Interviewer: The target is a SLOG family protein from Bifidobacterium, possibly a single domain of it: MSDFRIIVTGGRTRSSAQDYIQLLDAFTRETDARYPGMRQLPVTIVQGGCPDGMDDWARVLAEECACKCETFLADWKKHGRAAGPIRNQAMADAGADLCLAFPSAGRSLGTWDMIRRACAAGIETRIYPEAAHE

The starting binder is a nanobody: QVQLVESGGGLVQAGGSLRLSCAASGFTFSDSVIAWYRQAPGKEREWVAAIDTRDGTTRYADSVKGRFTISRDNAKNTVYLQMNSLKPEDTAVYYCNVYDFLGGTKLANYWGQGTQVTVSA

In silico complex, binder last:
Amino acid sequence: MSDFRIIVTGGRTRSSAQDYIQLLDAFTRETDARYPGMRQLPVTIVQGGCPDGMDDWARVLAEECACKCETFLADWKKHGRAAGPIRNQAMADAGADLCLAFPSAGRSLGTWDMIRRACAAGIETRIYPEAAHE
Amino acid sequence: QVQLVESGGGLVQAGGSLRLSCAASGFTFSDSVIAWYRQAPGKEREWVAAIDTRDGTTRYADSVKGRFTISRDNAKNTVYLQMNSLKPEDTAVYYCNVYDFLGGTKLANYWGQGTQVTVSA
């Protein structure tokens, strides 16, 4: 039985404790619905390997939940500016059951690129926007 | 208001071909991902193919690769699914689905009403 695969994508500036709580809440809501009462979740968290932001929070979440974690690194040396989109396409090509997306307020080009590729691959996608700053 | 209308379904023998159309109104394919889904009786809805209108990139489910081709006609604001070498397992209601990216800051999603495809042995 293969794991339920969840792509987590989001802005590099979404690195606050509240951003983690939003991710945890979204993740828990989805996994509780699918695996009610299960102690060991058959889930793999898939993220883009950025050192900060939601990718980092996704790795923390996987560690805290003892879930598997797959990292798709961008090869900036090989692909330059195209490395991010190429990495995002590789994530979509590998397949997932769900994409949880956390774009930053304003422009969040990398996150919206991943959302678009997930949608184009038939991956169910849920979007959790950052609250506007005052 | 946005409306998607599928057409081109019908009854066909195995090995035959059909071309489905998805015509849009109230919306122009400019920054969208358009997909075809299908749902057979008693089964969950299944993604079949998609086209990204920004760059023309296409993707296909493994079960249809080499047999189905998604394409578009911008002048007619229409997306097509050419279905060749049809099998009884392709029998389903086929739905057009559009993700409209609204300038890259939010997402709207629209579904058509579906068109029946029946493939007889």

Where do they meet?

Designer: Mainly along a target helix carrying W112, R116, C119, A120 and A121. Target R116 forms salt bridges with binder D31 in CDR1 and D52 in CDR2, and a hydrogen bond with the backbone of binder S32. Binder R59 pairs with target D93, while framework W47 lies against target A121 and G122. CDR3 covers a hydrophobic patch of target W112, C119 and I127.

Numbering runs sequentially along each chain, without an antibody scheme. All the structures and outcomes here are computed predictions, and none has been measured in an experiment.

Interviewer: What happens with F101Y, T105W and L107A together in CDR3?

Designer: That candidate comes out far behind the starting design in the prediction. Originally, binder F101 rests against target W112 and R116, L107 against W112 and I127, and T105 only grazes W112. The candidate has no reliable placement, so its contacts are unknown. Shrinking the leucine may uncover hydrophobic surface, but the three effects cannot be separated. The start remains the template, meaning the best design so far, on which each candidate is built.

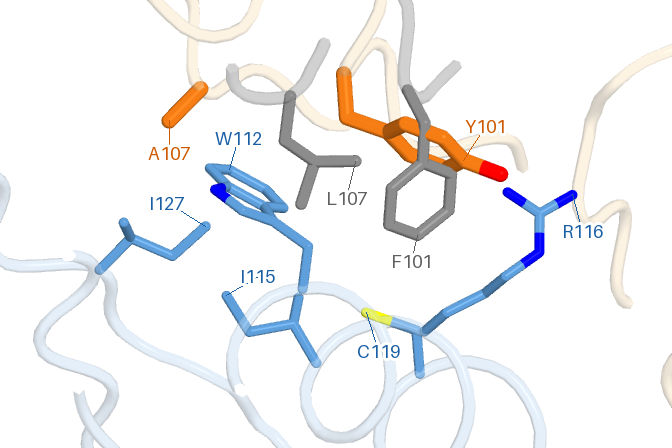
F101Y and L107A are overlaid on the template's pose near target W112, R116 and I127, with old side chains gray, new ones orange and target residues blue. Only one of the repeated predictions is pictured each time, with dashes for its possible hydrogen bonds; only those that persist from model to model count as bonds in the text.

Interviewer: And D52Q and R59K in CDR2, with Y99R in CDR3?

Designer: They come out far behind too, with no dependable pose. D52Q removes a charge paired with target R116, R59K alters the partner of target D93, and Y99R puts a charge where a ring meets target C119. Any of these could contribute.

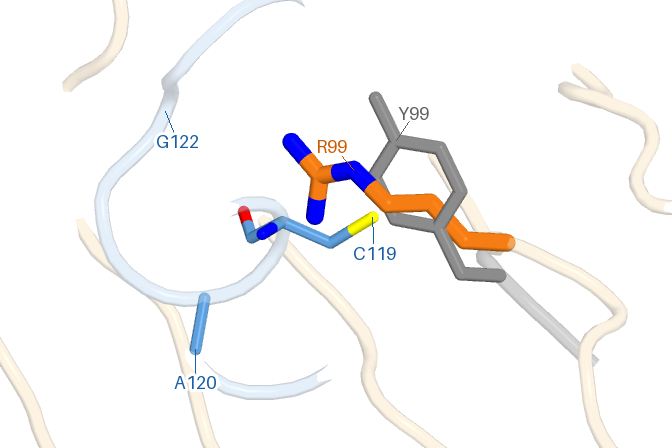
Y99R is overlaid on the template's pose beside target C119, A120 and G122.

Interviewer: What about T57S in CDR2?

Designer: It comes out about level and is not kept. Neither threonine nor the smaller serine makes lasting contact with the target, so the methyl group seems to matter little.

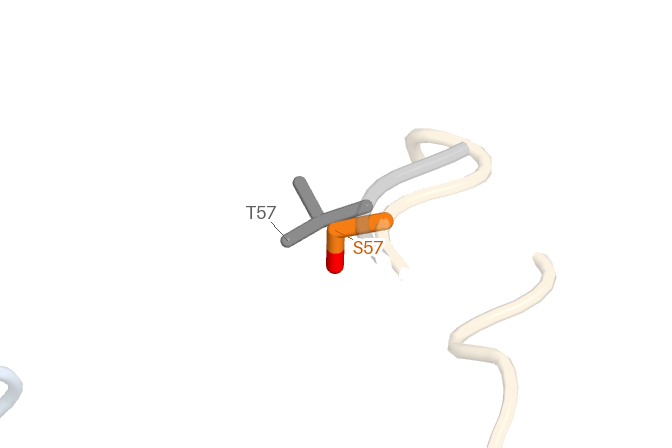
T57S is shown with no target residue close enough to draw.

Interviewer: How does T105I in CDR3 fare?

Designer: Roughly even in the prediction, so T105 stays. Isoleucine is more hydrophobic, yet it only brushes target W112, as threonine does. Binder F101 gains contact with target I115, without evident benefit.

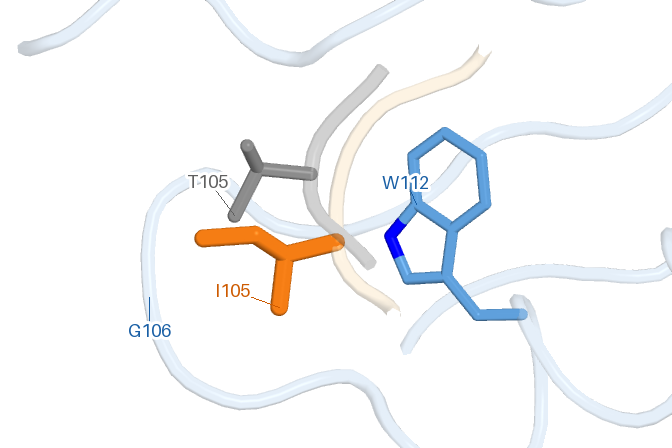
T105I is shown with target G106 and W112.

Interviewer: What does R59Y do in CDR2?

Designer: It comes out behind. The arginine forms a salt bridge with target D93 and leans on A121, whereas the tyrosine candidate cannot be placed with confidence. A neutral ring cannot replace that charge pairing, which may explain the loss.

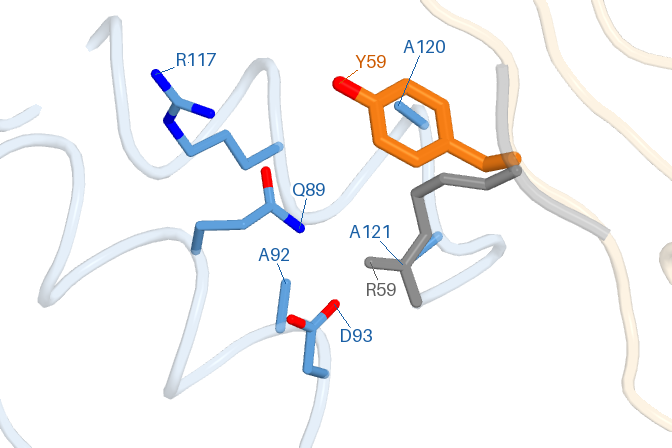
R59Y is overlaid on the template's pose near target D93, R117 and A121.

Interviewer: And D31V in CDR1?

Designer: The prediction puts it far behind. Aspartate pairs with target R116, while valine has no charge to offer, and the pose becomes uncertain. Since this is a lone mutation, it suggests that the salt bridge is an important anchor.

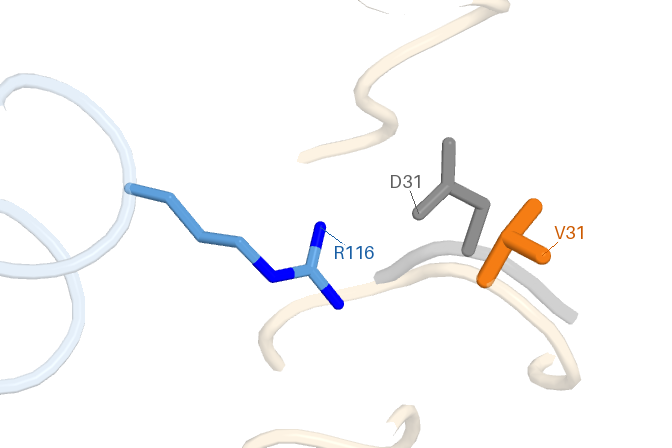
D31V is shown beside target R116.

Interviewer: Suppose D31Y comes with K106V and L107I in CDR3?

Designer: That candidate lands far behind, without a trustworthy pose. It gives up the same charge facing target R116, and also changes binder K106, which skims target W112, and L107, which covers W112 and I127. Losing the aspartate could be enough, but the other mutations may add to it.

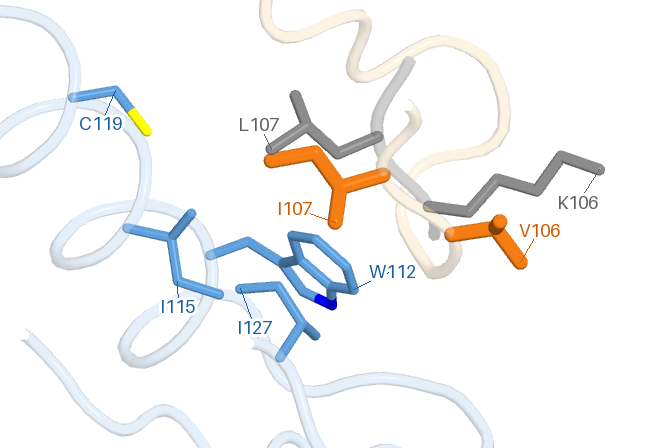
L107I and K106V are shown with target W112, I115, C119 and I127.

Interviewer: What about Y99F in CDR3?

Designer: It comes out ahead in the prediction and becomes the template. Both rings sit against target C119, and binder F101 picks up target I115. Phenylalanine lacks the hydroxyl of tyrosine, which plausibly suits this largely nonpolar spot.

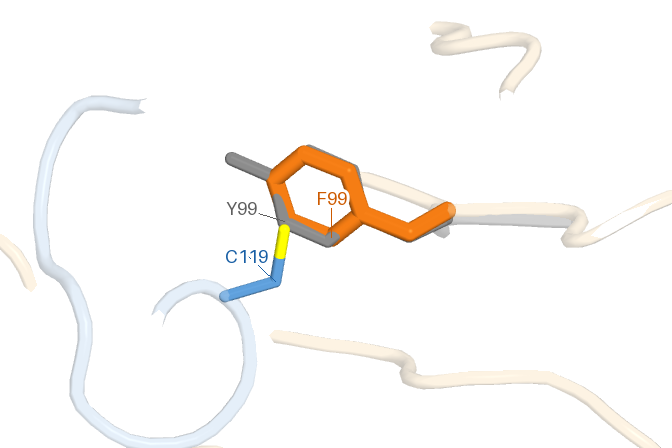
Y99F is shown beside target C119.

Interviewer: How does K106M do in that loop?

Designer: It falls behind the new template. Lysine lightly touches target W112, while methionine finds no steady partner. Binder V33 gains target C119, but F101 loses both I115 and C119, so the cost may lie in looser packing nearby.

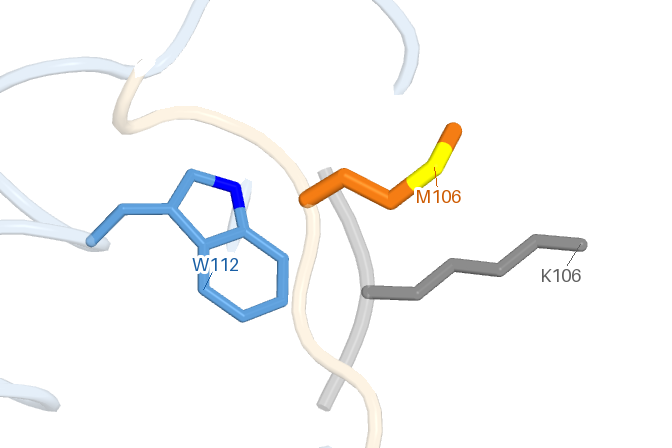
K106M is shown with target W112.

Interviewer: And T105I, now with F99 present?

Designer: This time it comes out far behind. Either side chain only grazes target W112, so the contacts do not explain the drop. A mutation that is neutral on one template need not be neutral on another.

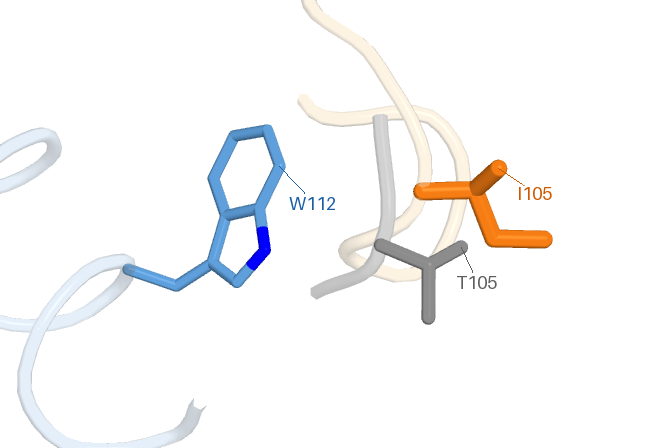
T105I is shown beside target W112.

Interviewer: What happens with A50V in CDR2?

Designer: It ends up far behind in the prediction. Alanine fits against target A120, but with valine the binder adopts a different pose, where that residue just reaches target A82. The original fit probably leaves no room for a branched side chain.

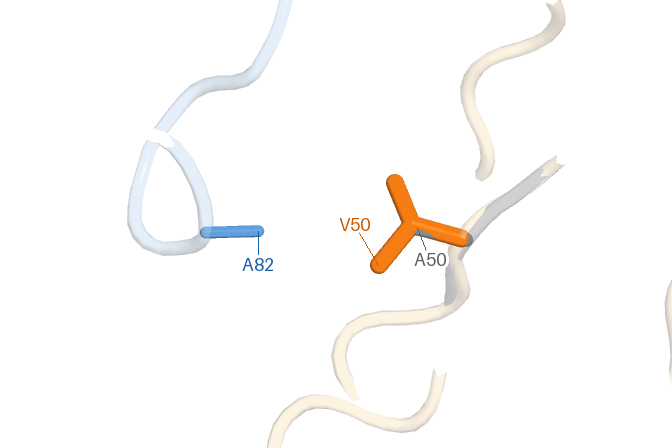
A50V is shown near target A82, with the old binder overlaid on the new pose.

Interviewer: And L107V in CDR3?

Designer: It comes out behind. Valine still meets target W112 and I127, as leucine does, but target C119 loses binder F101 and gains V33. The shorter side chain may make the loop settle less favorably.

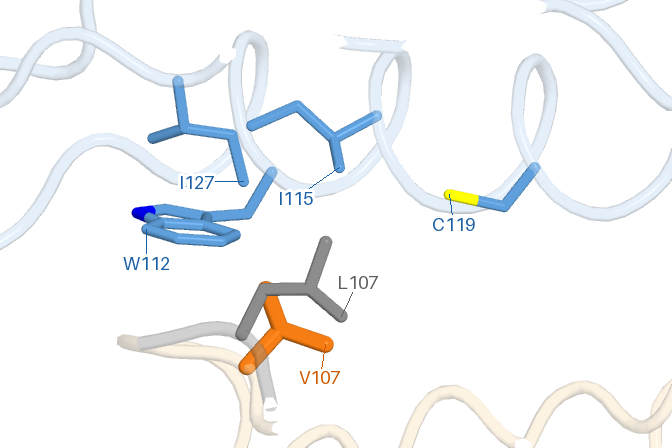
L107V is shown with target W112, I115, C119 and I127.

Interviewer: What does T53L do in CDR2?

Designer: The prediction puts it ahead, and it joins F99 in the template. Neither residue at 53 holds a contact with the target, but binder V33 now rests against target R116. The benefit may be indirect, through the way CDR1 and CDR2 sit together.

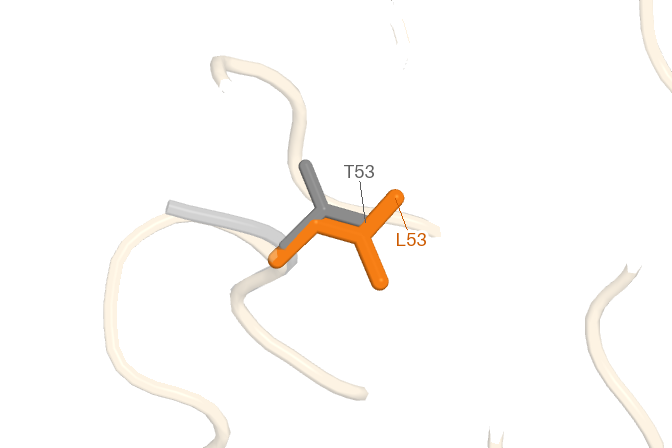
T53L is shown with no target residue within drawing range.

Interviewer: How about T105I, K106M and L107V together in CDR3?

Designer: They come out ahead, and all three enter the template. Where T105 and K106 only brush target W112, I105 now packs against it and M106 covers both W112 and I127. Position 107 gives up its contacts with those two, and binder F101 loses target I115 and C119.

The loop appears to hand the hydrophobic patch to different residues. Each mutation alone comes out behind on the Y99F template, which suggests that they cooperate, although L53 is now present too and may matter.

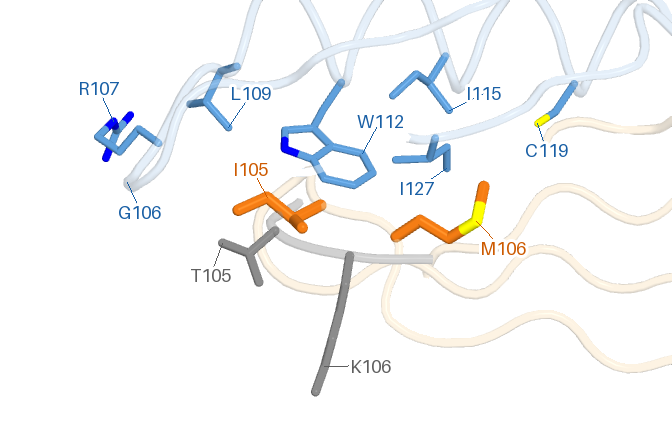
K106M and T105I are shown with target residues including L109, W112 and I127.

Interviewer: What about D31S and S32D in CDR1, with M106K in CDR3?

Designer: That candidate comes out far behind, and its placement is unreliable. It removes the aspartate paired with target R116, adds one at a position that barely reaches R116, and puts a charge where methionine covers target W112 and I127. The relocated acid does not rescue the combination, though no single mutation can be blamed.

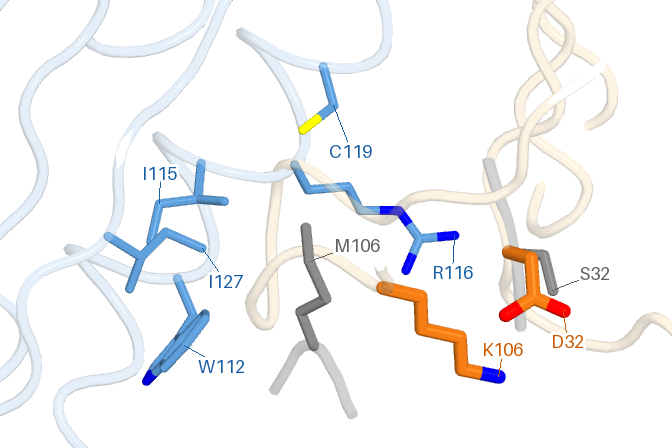
M106K and S32D are overlaid on the template's pose near target W112, R116 and I127.

Interviewer: And A50I and D52Q in CDR2, with M106I in CDR3?

Designer: Far behind in the prediction, again with no credible pose. A50I adds bulk against target A120, D52Q removes a salt bridge to R116, and M106I puts a branched side chain at W112 and I127. Crowding at 50 would agree with A50V, but it is not isolated here.

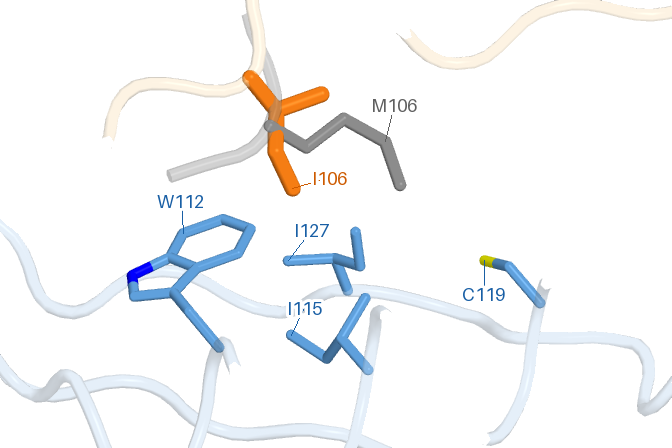
M106I is overlaid on the template's pose near target W112, I115, C119 and I127.

Interviewer: How does N109K in CDR3 fare?

Designer: It comes out far behind. Neither asparagine nor lysine steadily touches the target, yet the pose shifts. Direct contacts offer no explanation.

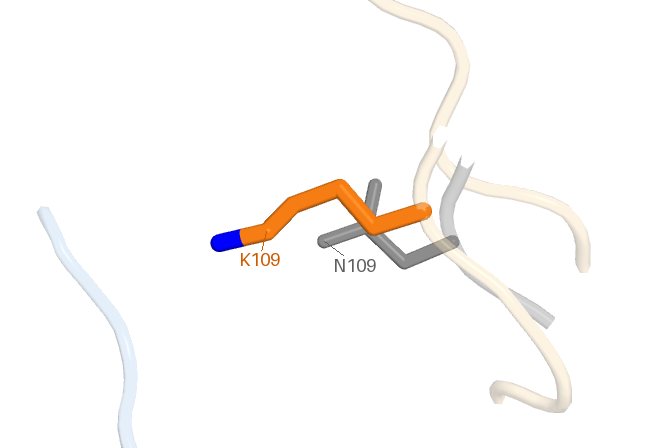
N109K is shown with no target residue near enough to include.

Interviewer: Which design stands best overall?

Designer: The one carrying T53L, Y99F, T105I, K106M and L107V. It comes out far ahead of the start in the prediction, with a confidently modelled interface: QVQLVESGGGLVQAGGSLRLSCAASGFTFSDSVIAWYRQAPGKEREWVAAIDLRDGTTRYADSVKGRFTISRDNAKNTVYLQMNSLKPEDTAVYYCNVFDFLGGIMVANYWGQGTQVTVSA

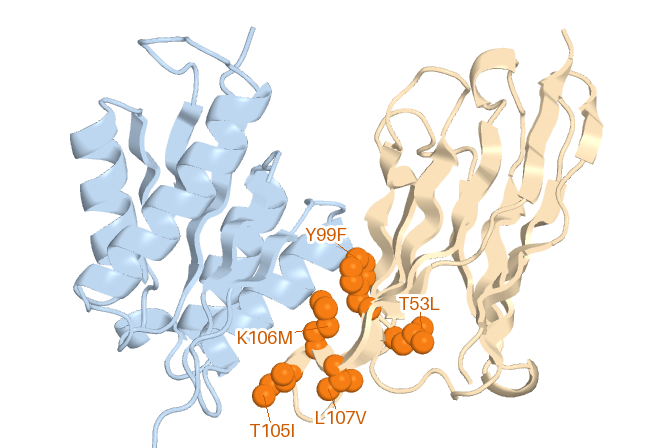
The whole final complex has the target in pale blue and the binder in pale orange, with side chains that differ from the start as orange spheres.

Interviewer: So what does this target want from a binder?

Designer: The predictions favor acidic side chains at binder 31 and 52 around target R116, with the clearest evidence for D31, and arginine at 59 facing target D93. They favor a small alanine at 50 against target A120, beside W47 on A121 and G122. In CDR3 they favor nonpolar cover: F99 on target C119, F101 along R116, and I105 and M106 over the W112 and I127 patch, taken as a set with V107. Leucine at 53 helps without steady contact of its own.

They disfavor removing the paired charges, enlarging position 50 and placing lysine at 109. Mutations at 105 to 107 are best judged together, because their predicted value depends on the surrounding sequence.